The binder covered a surface of the phosphohistidine phosphatase SixA built mostly from loops and helices, where hydrophobic side chains lay among charged and polar ones. The binder itself was a helical miniprotein of 70 residues.

Target sequence: MKIWIMRHAEAGFNAPSDSLRTLTPDGLAMAKAQGKKLGEQFKQQHIALDKLLVSPYIRAMQTKEALIEGMQAVDFSQNFSNIEEQWDGITPDGIAESVLDYLSFLREEGARNVLIVSHLPLVFELVQALTQFQASVHFYPAVVAEIDWHRNNGQLISSI

Starting binder, the first lead: SERLKRLAEKLAKLMKYDSIDDLTDDEIINIARDAVIFMDGPSEEFERIAEKGLETGDLEEAMAEFARAT

Folding the sequences together gives this model.
Amino acid sequence: MKIWIMRHAEAGFNAPSDSLRTLTPDGLAMAKAQGKKLGEQFKQQHIALDKLLVSPYIRAMQTKEALIEGMQAVDFSQNFSNIEEQWDGITPDGIAESVLDYLSFLREEGARNVLIVSHLPLVFELVQALTQFQASVHFYPAVVAEIDWHRNNGQLISSI
Amino acid sequence: SERLKRLAEKLAKLMKYDSIDDLTDDEIINIARDAVIFMDGPSEEFERIAEKGLETGDLEEAMAEFARAT
């Protein structure tokens, strides 16, 4: 299974609560730029996403939408609504073991290519857990880590 | 709040502490700053959050600001 783990893009602080924070203009542009890069990769490697997991937090949902716009801008498109899932297990309070369990379930069901849009600290913890604590990624906003995961052994392939 | 306590525990574990129960509020604030810098990168914002929290002694507000900044 290949897994792309993305932290939501830059969000503003002018909101009534943390859950209502939205992306800055720079955050939207960064998410779209990452979408263009991933779209080019997926076209070149003949990758189709099987699942797109996204935190229900507005800033993660906006990151996902801008990401898809970026992919489409480089002519990578698929029926994203069929593979998209909002999941409470990848909010900031998410537990890395629970995410690995769900990824194992998805792999048993035949998923090969999974993209995750989530938050710190969880995205950092996921890279460590998937790689048996052998790799770490600096998750600046909108950073995407690519992991190749075979059984219980994950390899960090790249981060952009 | 309990959510902010869970965040503090996660950040402490990242920095190789078993628990926050034996840590002072100042120690928790400094650990939280170091953890978010480790995960995200250096930031004047994270340093200002820590400096304010150390000056006021308000751990809960410092943790709320770290949560909002991440």

All structures and binding effects below were computed, and none was tested experimentally.

## Mutant 1: Leu14Lys, Ala67Arg

When the binder carried Leu14Lys and Ala67Arg, its complex was predicted to form less readily than the current lead's. Leu14, in helix 1, had rested against target Phe124, while Ala67, in helix 4, only grazed target Asp18 and Arg21. The mutant could not be placed reliably. Either a charge beside the phenyl ring or repulsion between arginines might have been responsible.

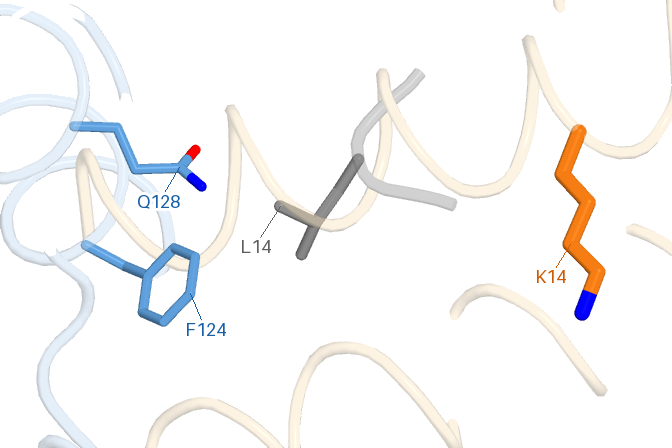
Leu14Lys overlaid on the lead's pose near target Phe124 and Gln128, with the old side chain gray, the new one orange and target residues blue. Here and below, any dashes link polar atoms that lie close in one sampled model; the text counts only contacts that most of the models share.

## Mutant 2: Arg3Glu

In the Arg3Glu mutant, predicted recognition of SixA was poorer than in the current lead. Arg3, in helix 1, had only brushed target Tyr57 and Asp93, so lost contacts explained little. Glutamate may have repelled Asp93, although no dependable pose was available to check this.

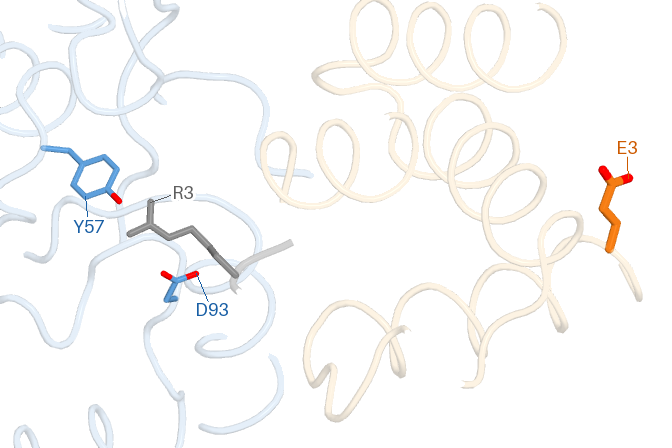
Arg3Glu on the lead's pose, with target Tyr57 and Asp93.

## Mutant 3: Leu14Gln

Leu14Gln came next, and computed affinity worsened. The binder's position became uncertain, but this single mutation suggested that a polar amide was a poor substitute for leucine's hydrocarbon against target Phe124.

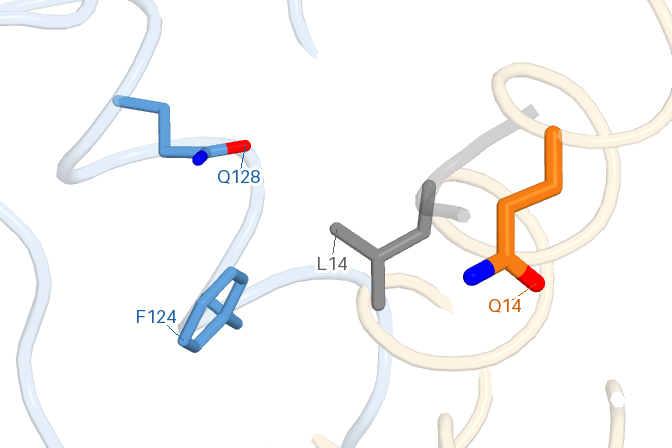
Leu14Gln on the lead's pose, beside target Phe124 and Gln128.

## Mutant 4: Lys10Glu

Under Lys10Glu, modeled binding deteriorated versus the current lead. Lys10, in helix 1, had formed a salt bridge with target Glu125, hydrogen-bonded to the Gly94 backbone and leaned on Pro121. No clear binding mode emerged for the mutant. Reversing the charge probably removed both polar interactions and set two acids side by side.

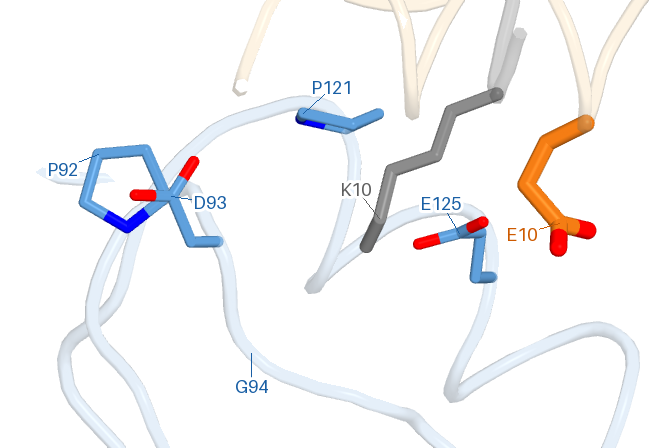
Lys10Glu on the lead's pose, among target Gly94, Pro121 and Glu125.

## Mutant 5: Thr70Gln

With Thr70Gln, the binder was expected to grip SixA worse. The C-terminal Thr70 had made backbone hydrogen bonds to target Arg7 and His8. Such bonds need no particular side chain, and the mutant had no trustworthy pose, so the loss went unexplained.

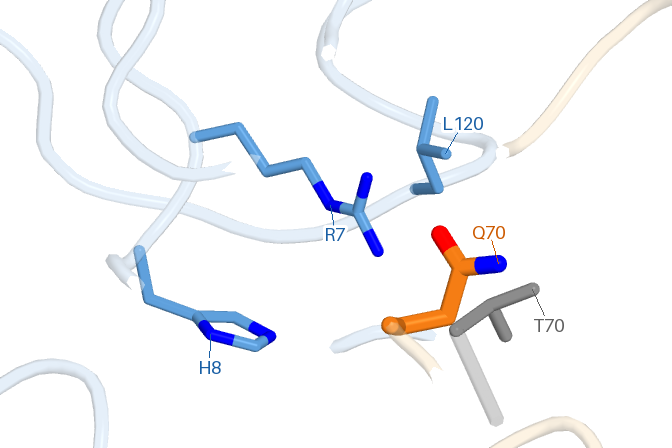
Thr70Gln on the lead's pose, near target Arg7, His8 and Leu120.

## Mutant 6: Lys10Phe, Glu45Leu

Given Lys10Phe and Glu45Leu, the binder was predicted to form its complex less readily. Phenylalanine could not supply lysine's bonds to target Gly94 and Glu125, a plausible cost. Glu45, in helix 3, had lain against target Phe13, but with the mutant's placement unresolved, the effect of leucine there was unknown.

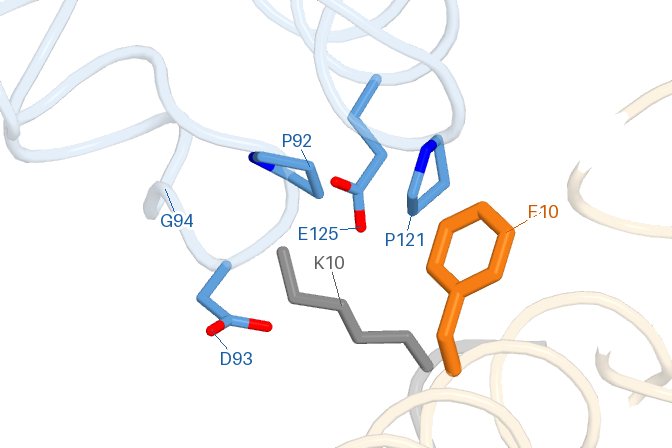
Lys10Phe on the lead's pose, with target Gly94, Pro121 and Glu125.

## Mutant 7: Leu14Val, Met39Tyr

In the mutant combining Leu14Val and Met39Tyr, modeled recognition was poorer than in the current lead. Met39, in helix 2, had nestled among target Leu120, Pro121 and Phe124, its backbone hydrogen-bonded to that of Phe139. A rigid tyrosine may have fitted badly there, or the shorter valine may have fallen short of Phe124. No reliable structure distinguished these possibilities.

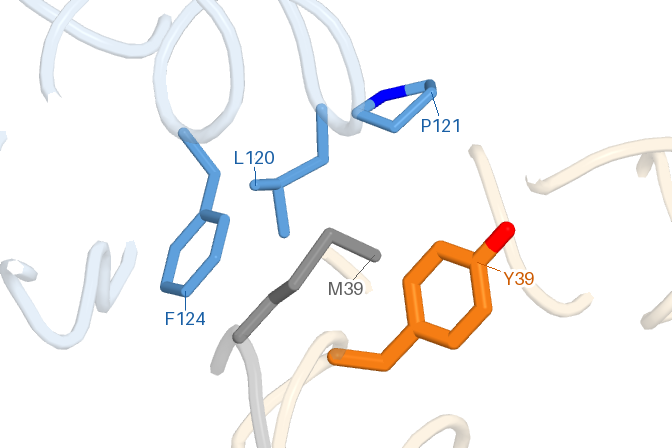
Met39Tyr on the lead's pose, against target Leu120, Pro121 and Phe124.

## Mutant 8: Thr70Tyr

Thr70Tyr was tried, and predicted affinity fell. The model left open what became of the backbone bonds to target Arg7 and His8. Since tyrosine and glutamine are both larger than threonine, the binder's terminus perhaps had little room to spare.

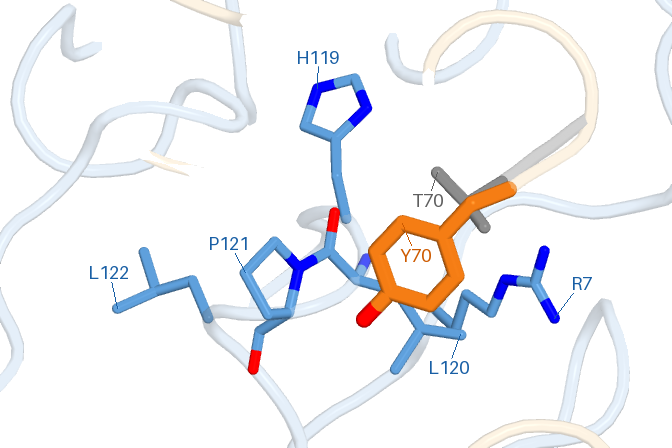
Thr70Tyr on the lead's pose, near target Arg7, His119 and Leu120.

## Mutant 9: Phe38Arg, Met39Arg

After Phe38Arg and Met39Arg, computed binding deteriorated against the current lead. Both original helix 2 side chains had pressed on target Phe124, and the mutant found no convincing pose. Two adjacent charges probably suited this hydrophobic patch poorly, though neither mutation could be blamed individually.

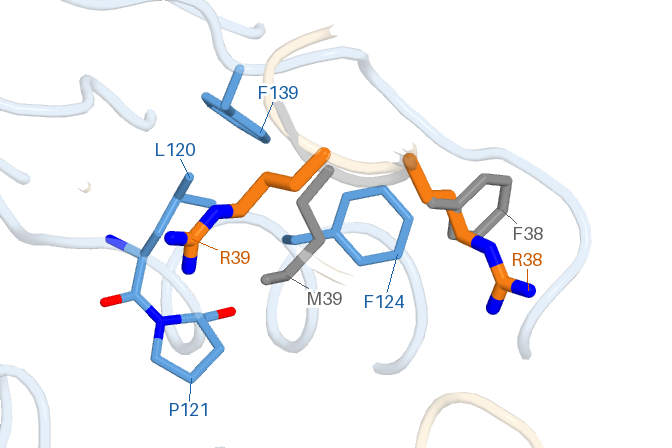
Phe38Arg and Met39Arg on the lead's pose, with target Leu120, Pro121, Phe124 and Phe139.

## Mutant 10: Lys10His, Met39Ile

With Lys10His and Met39Ile, the binder's predicted grip was worse. Histidine, shorter than lysine and mostly neutral, would struggle to keep the salt bridge to target Glu125. Branched isoleucine might also follow target Leu120, Pro121 and Phe124 less closely than flexible methionine. Both remained inferences, as the bound arrangement was uncertain. The starting design was still the current lead.

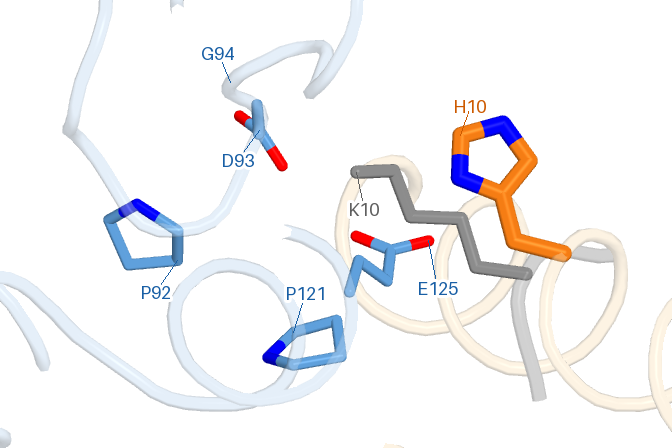
Lys10His on the lead's pose, beside target Gly94, Pro121 and Glu125.

## Mutant 11: Val36Phe, Phe38Tyr

When the binder took Val36Phe and Phe38Tyr, its complex was predicted to form far more readily. Val36, in helix 2, had made no steady contact, whereas Phe36 reached target Leu120. Tyr38 stayed against target Phe124 but lacked the backbone hydrogen bond that Phe38 had made to His138.

Elsewhere, binder Lys10 gained contact with target Asp93, and the binder's Ala69 backbone bonded to target Arg7. The Thr70 backbone traded target Arg7 and His8 for Arg21. Added hydrophobic burial at Leu120 was a plausible cause of the gain, but neither mutation was tested alone. Both were carried forward in the new lead.

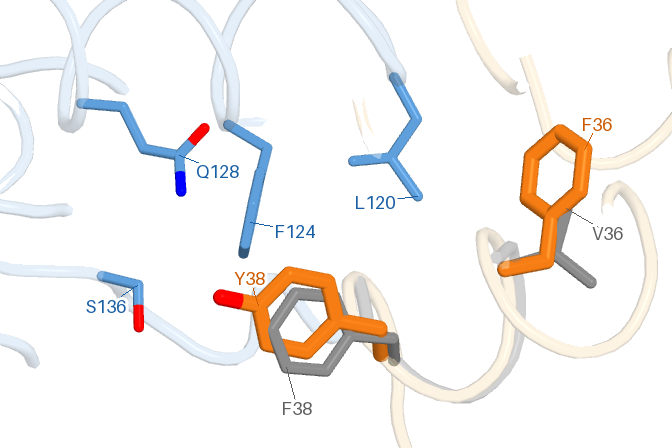
Val36Phe and Phe38Tyr with target Leu120, Phe124, Gln128 and Ser136.

## Mutant 12: Asp40Met

In the Asp40Met mutant, predicted recognition improved over the current lead. Asp40, in helix 2, had formed a salt bridge with target Arg7. Methionine instead lay against that arginine and also touched target Leu120 and Tyr140. The broader nonpolar contact apparently outweighed the ion pair, whose attraction can be offset by the cost of shedding water. This mutant became the current lead.

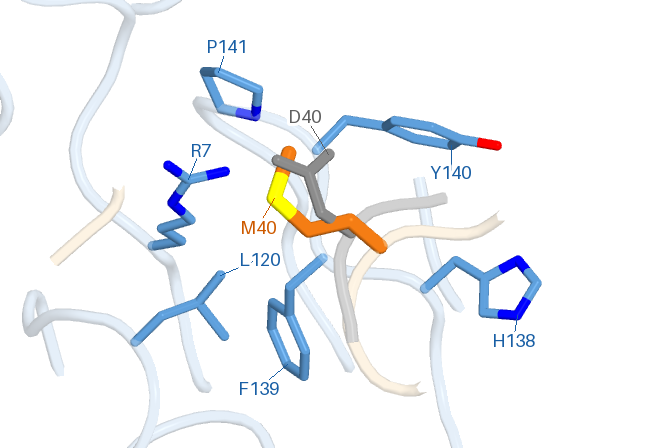
Asp40Met among target Arg7, Leu120 and Tyr140.

## Mutant 13: Leu14Ile

Leu14Ile followed, and computed affinity was about maintained. Isoleucine sat against target Glu125, where leucine had met Phe124. Unlike glutamine, it preserved leucine's size and hydrophobicity, which may have sufficed. The current lead kept leucine.

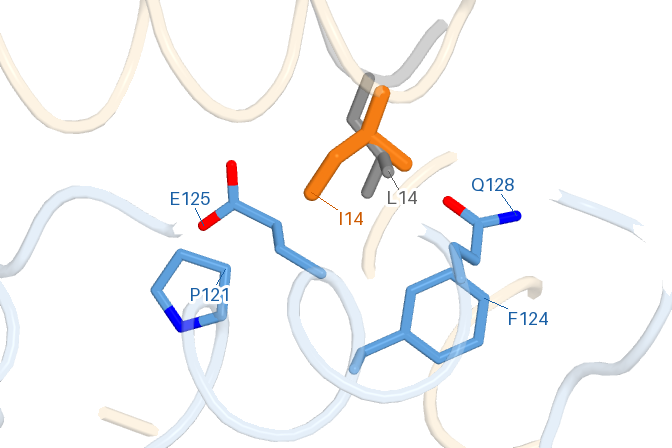
Leu14Ile beside target Phe124 and Glu125.

## Mutant 14: Leu14Ile, Arg68Lys

Under Leu14Ile and Arg68Lys, modeled binding held roughly steady versus the current lead. This time Ile14 touched both Phe124 and Glu125 of the target. In helix 4, Lys68 reproduced arginine's contact with target Phe13 and its backbone hydrogen bond to Arg21, consistent with one long basic side chain standing in for another. Neither mutation was retained.

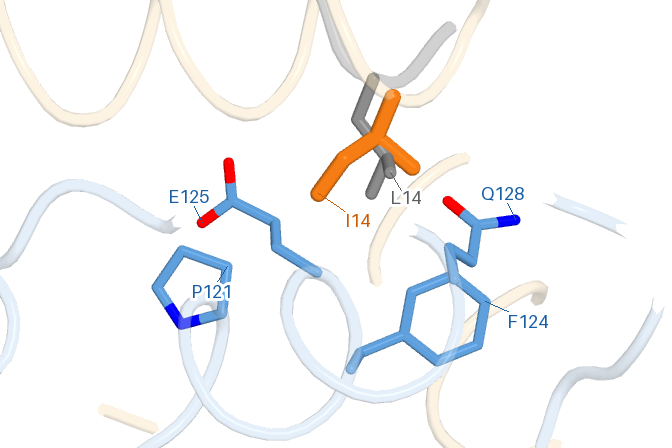
Leu14Ile in the double mutant, with target Pro121, Phe124, Glu125 and Gln128.

## Mutant 15: Ala69Phe

With Ala69Phe, the binder was expected to grip SixA about the same. This helix 4 position kept its backbone hydrogen bond to target Arg7, and the ring found no partner, which probably explained the indifference. Alanine stayed.

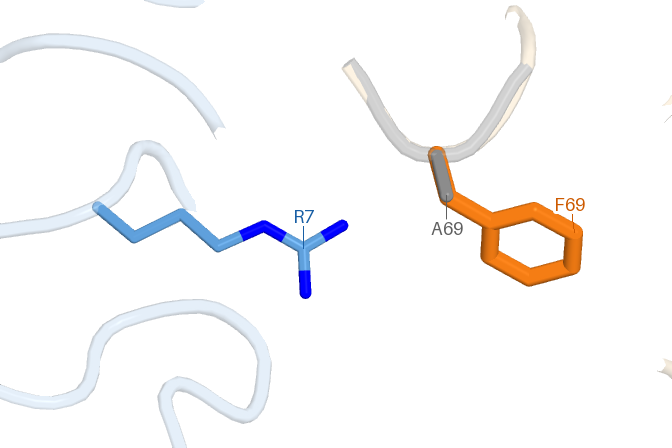
Ala69Phe near target Arg7.

## Mutant 16: Tyr38Lys, Arg68Lys

Given Tyr38Lys and Arg68Lys, the binder was predicted to form its complex about as readily. In the current lead, Tyr38 touched target Phe124 and also hydrogen-bonded to Gln128. Lys38 lost that bond but still met Phe124, presumably through its methylene groups, while Lys68 again preserved the contacts with target Phe13 and Arg21. The pair was not adopted.

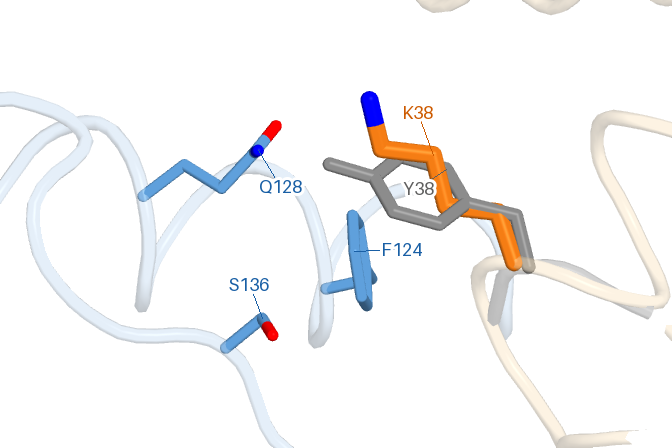
Tyr38Lys in the double mutant, with target Phe124, Gln128 and Ser136.

## Mutant 17: Tyr38Lys

In the mutant with Tyr38Lys alone, predicted recognition roughly equaled that of the current lead, which stayed unchanged. Lysine again rested on target Phe124, so neither the ring nor the Gln128 bond seemed essential. This tolerance of charge hinted that Met39Arg had been the costlier half of mutant 9, although the background differed.

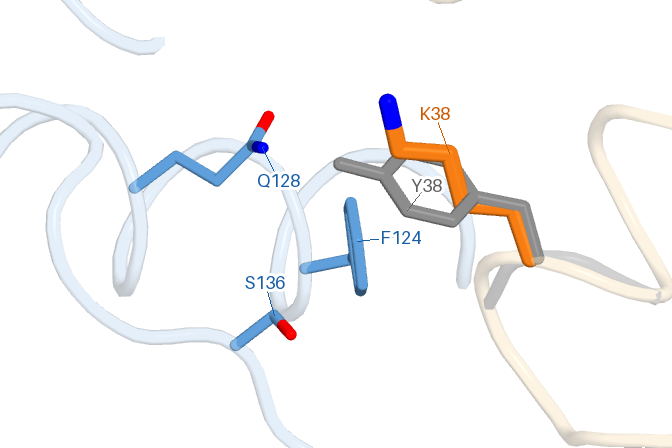
Tyr38Lys with target Phe124, Gln128 and Ser136.

## The best design and what SixA favored

Mutant 12 ranked best overall. It carried Val36Phe, Phe38Tyr and Asp40Met, and its predicted binding was far better than that of the start, with a confidently modeled interface.

Final sequence: SERLKRLAEKLAKLMKYDSIDDLTDDEIINIARDAFIYMMGPSEEFERIAEKGLETGDLEEAMAEFARAT

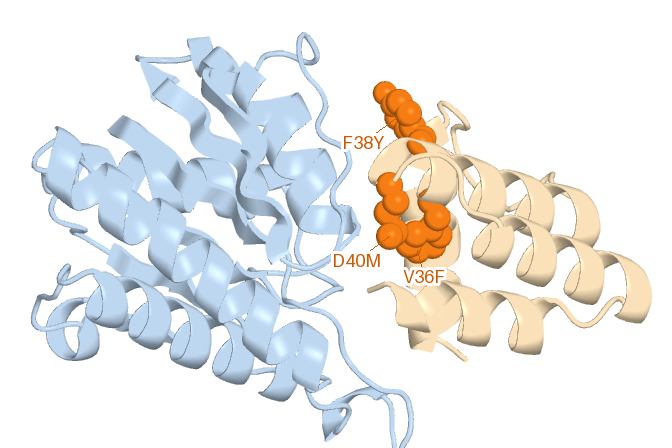
The final complex, with SixA pale blue, the binder pale orange and the side chains of Val36Phe, Phe38Tyr and Asp40Met as orange spheres.

The predictions favored hydrophobic coverage of target Leu120, Pro121 and Phe124. Binder helix 2 supplied Phe36, Met39 and Met40, the last outperforming a salt-bridging aspartate, while helix 1 added Leu7 and either leucine or isoleucine at position 14. Position 38 accepted tyrosine or lysine, both long enough to reach Phe124.

Around that patch, the models favored basic binder residues facing the target's acids, with Lys10 paired to Glu125 and the unvaried Arg6 to Asp93. Binder positions 68 to 70 engaged target Arg7, Arg21 and Arg59 through backbone hydrogen bonds. Lysine was tolerated at 68 and phenylalanine at 69, but position 70 did best with the small threonine, which ended up against target Pro92 and Leu120.

The changes to avoid, as predicted on the starting design, were glutamate at binder position 3 or 10, a polar side chain at 14 and a larger one at 70. Every replacement of Met39 also fared worse, though always alongside a second mutation.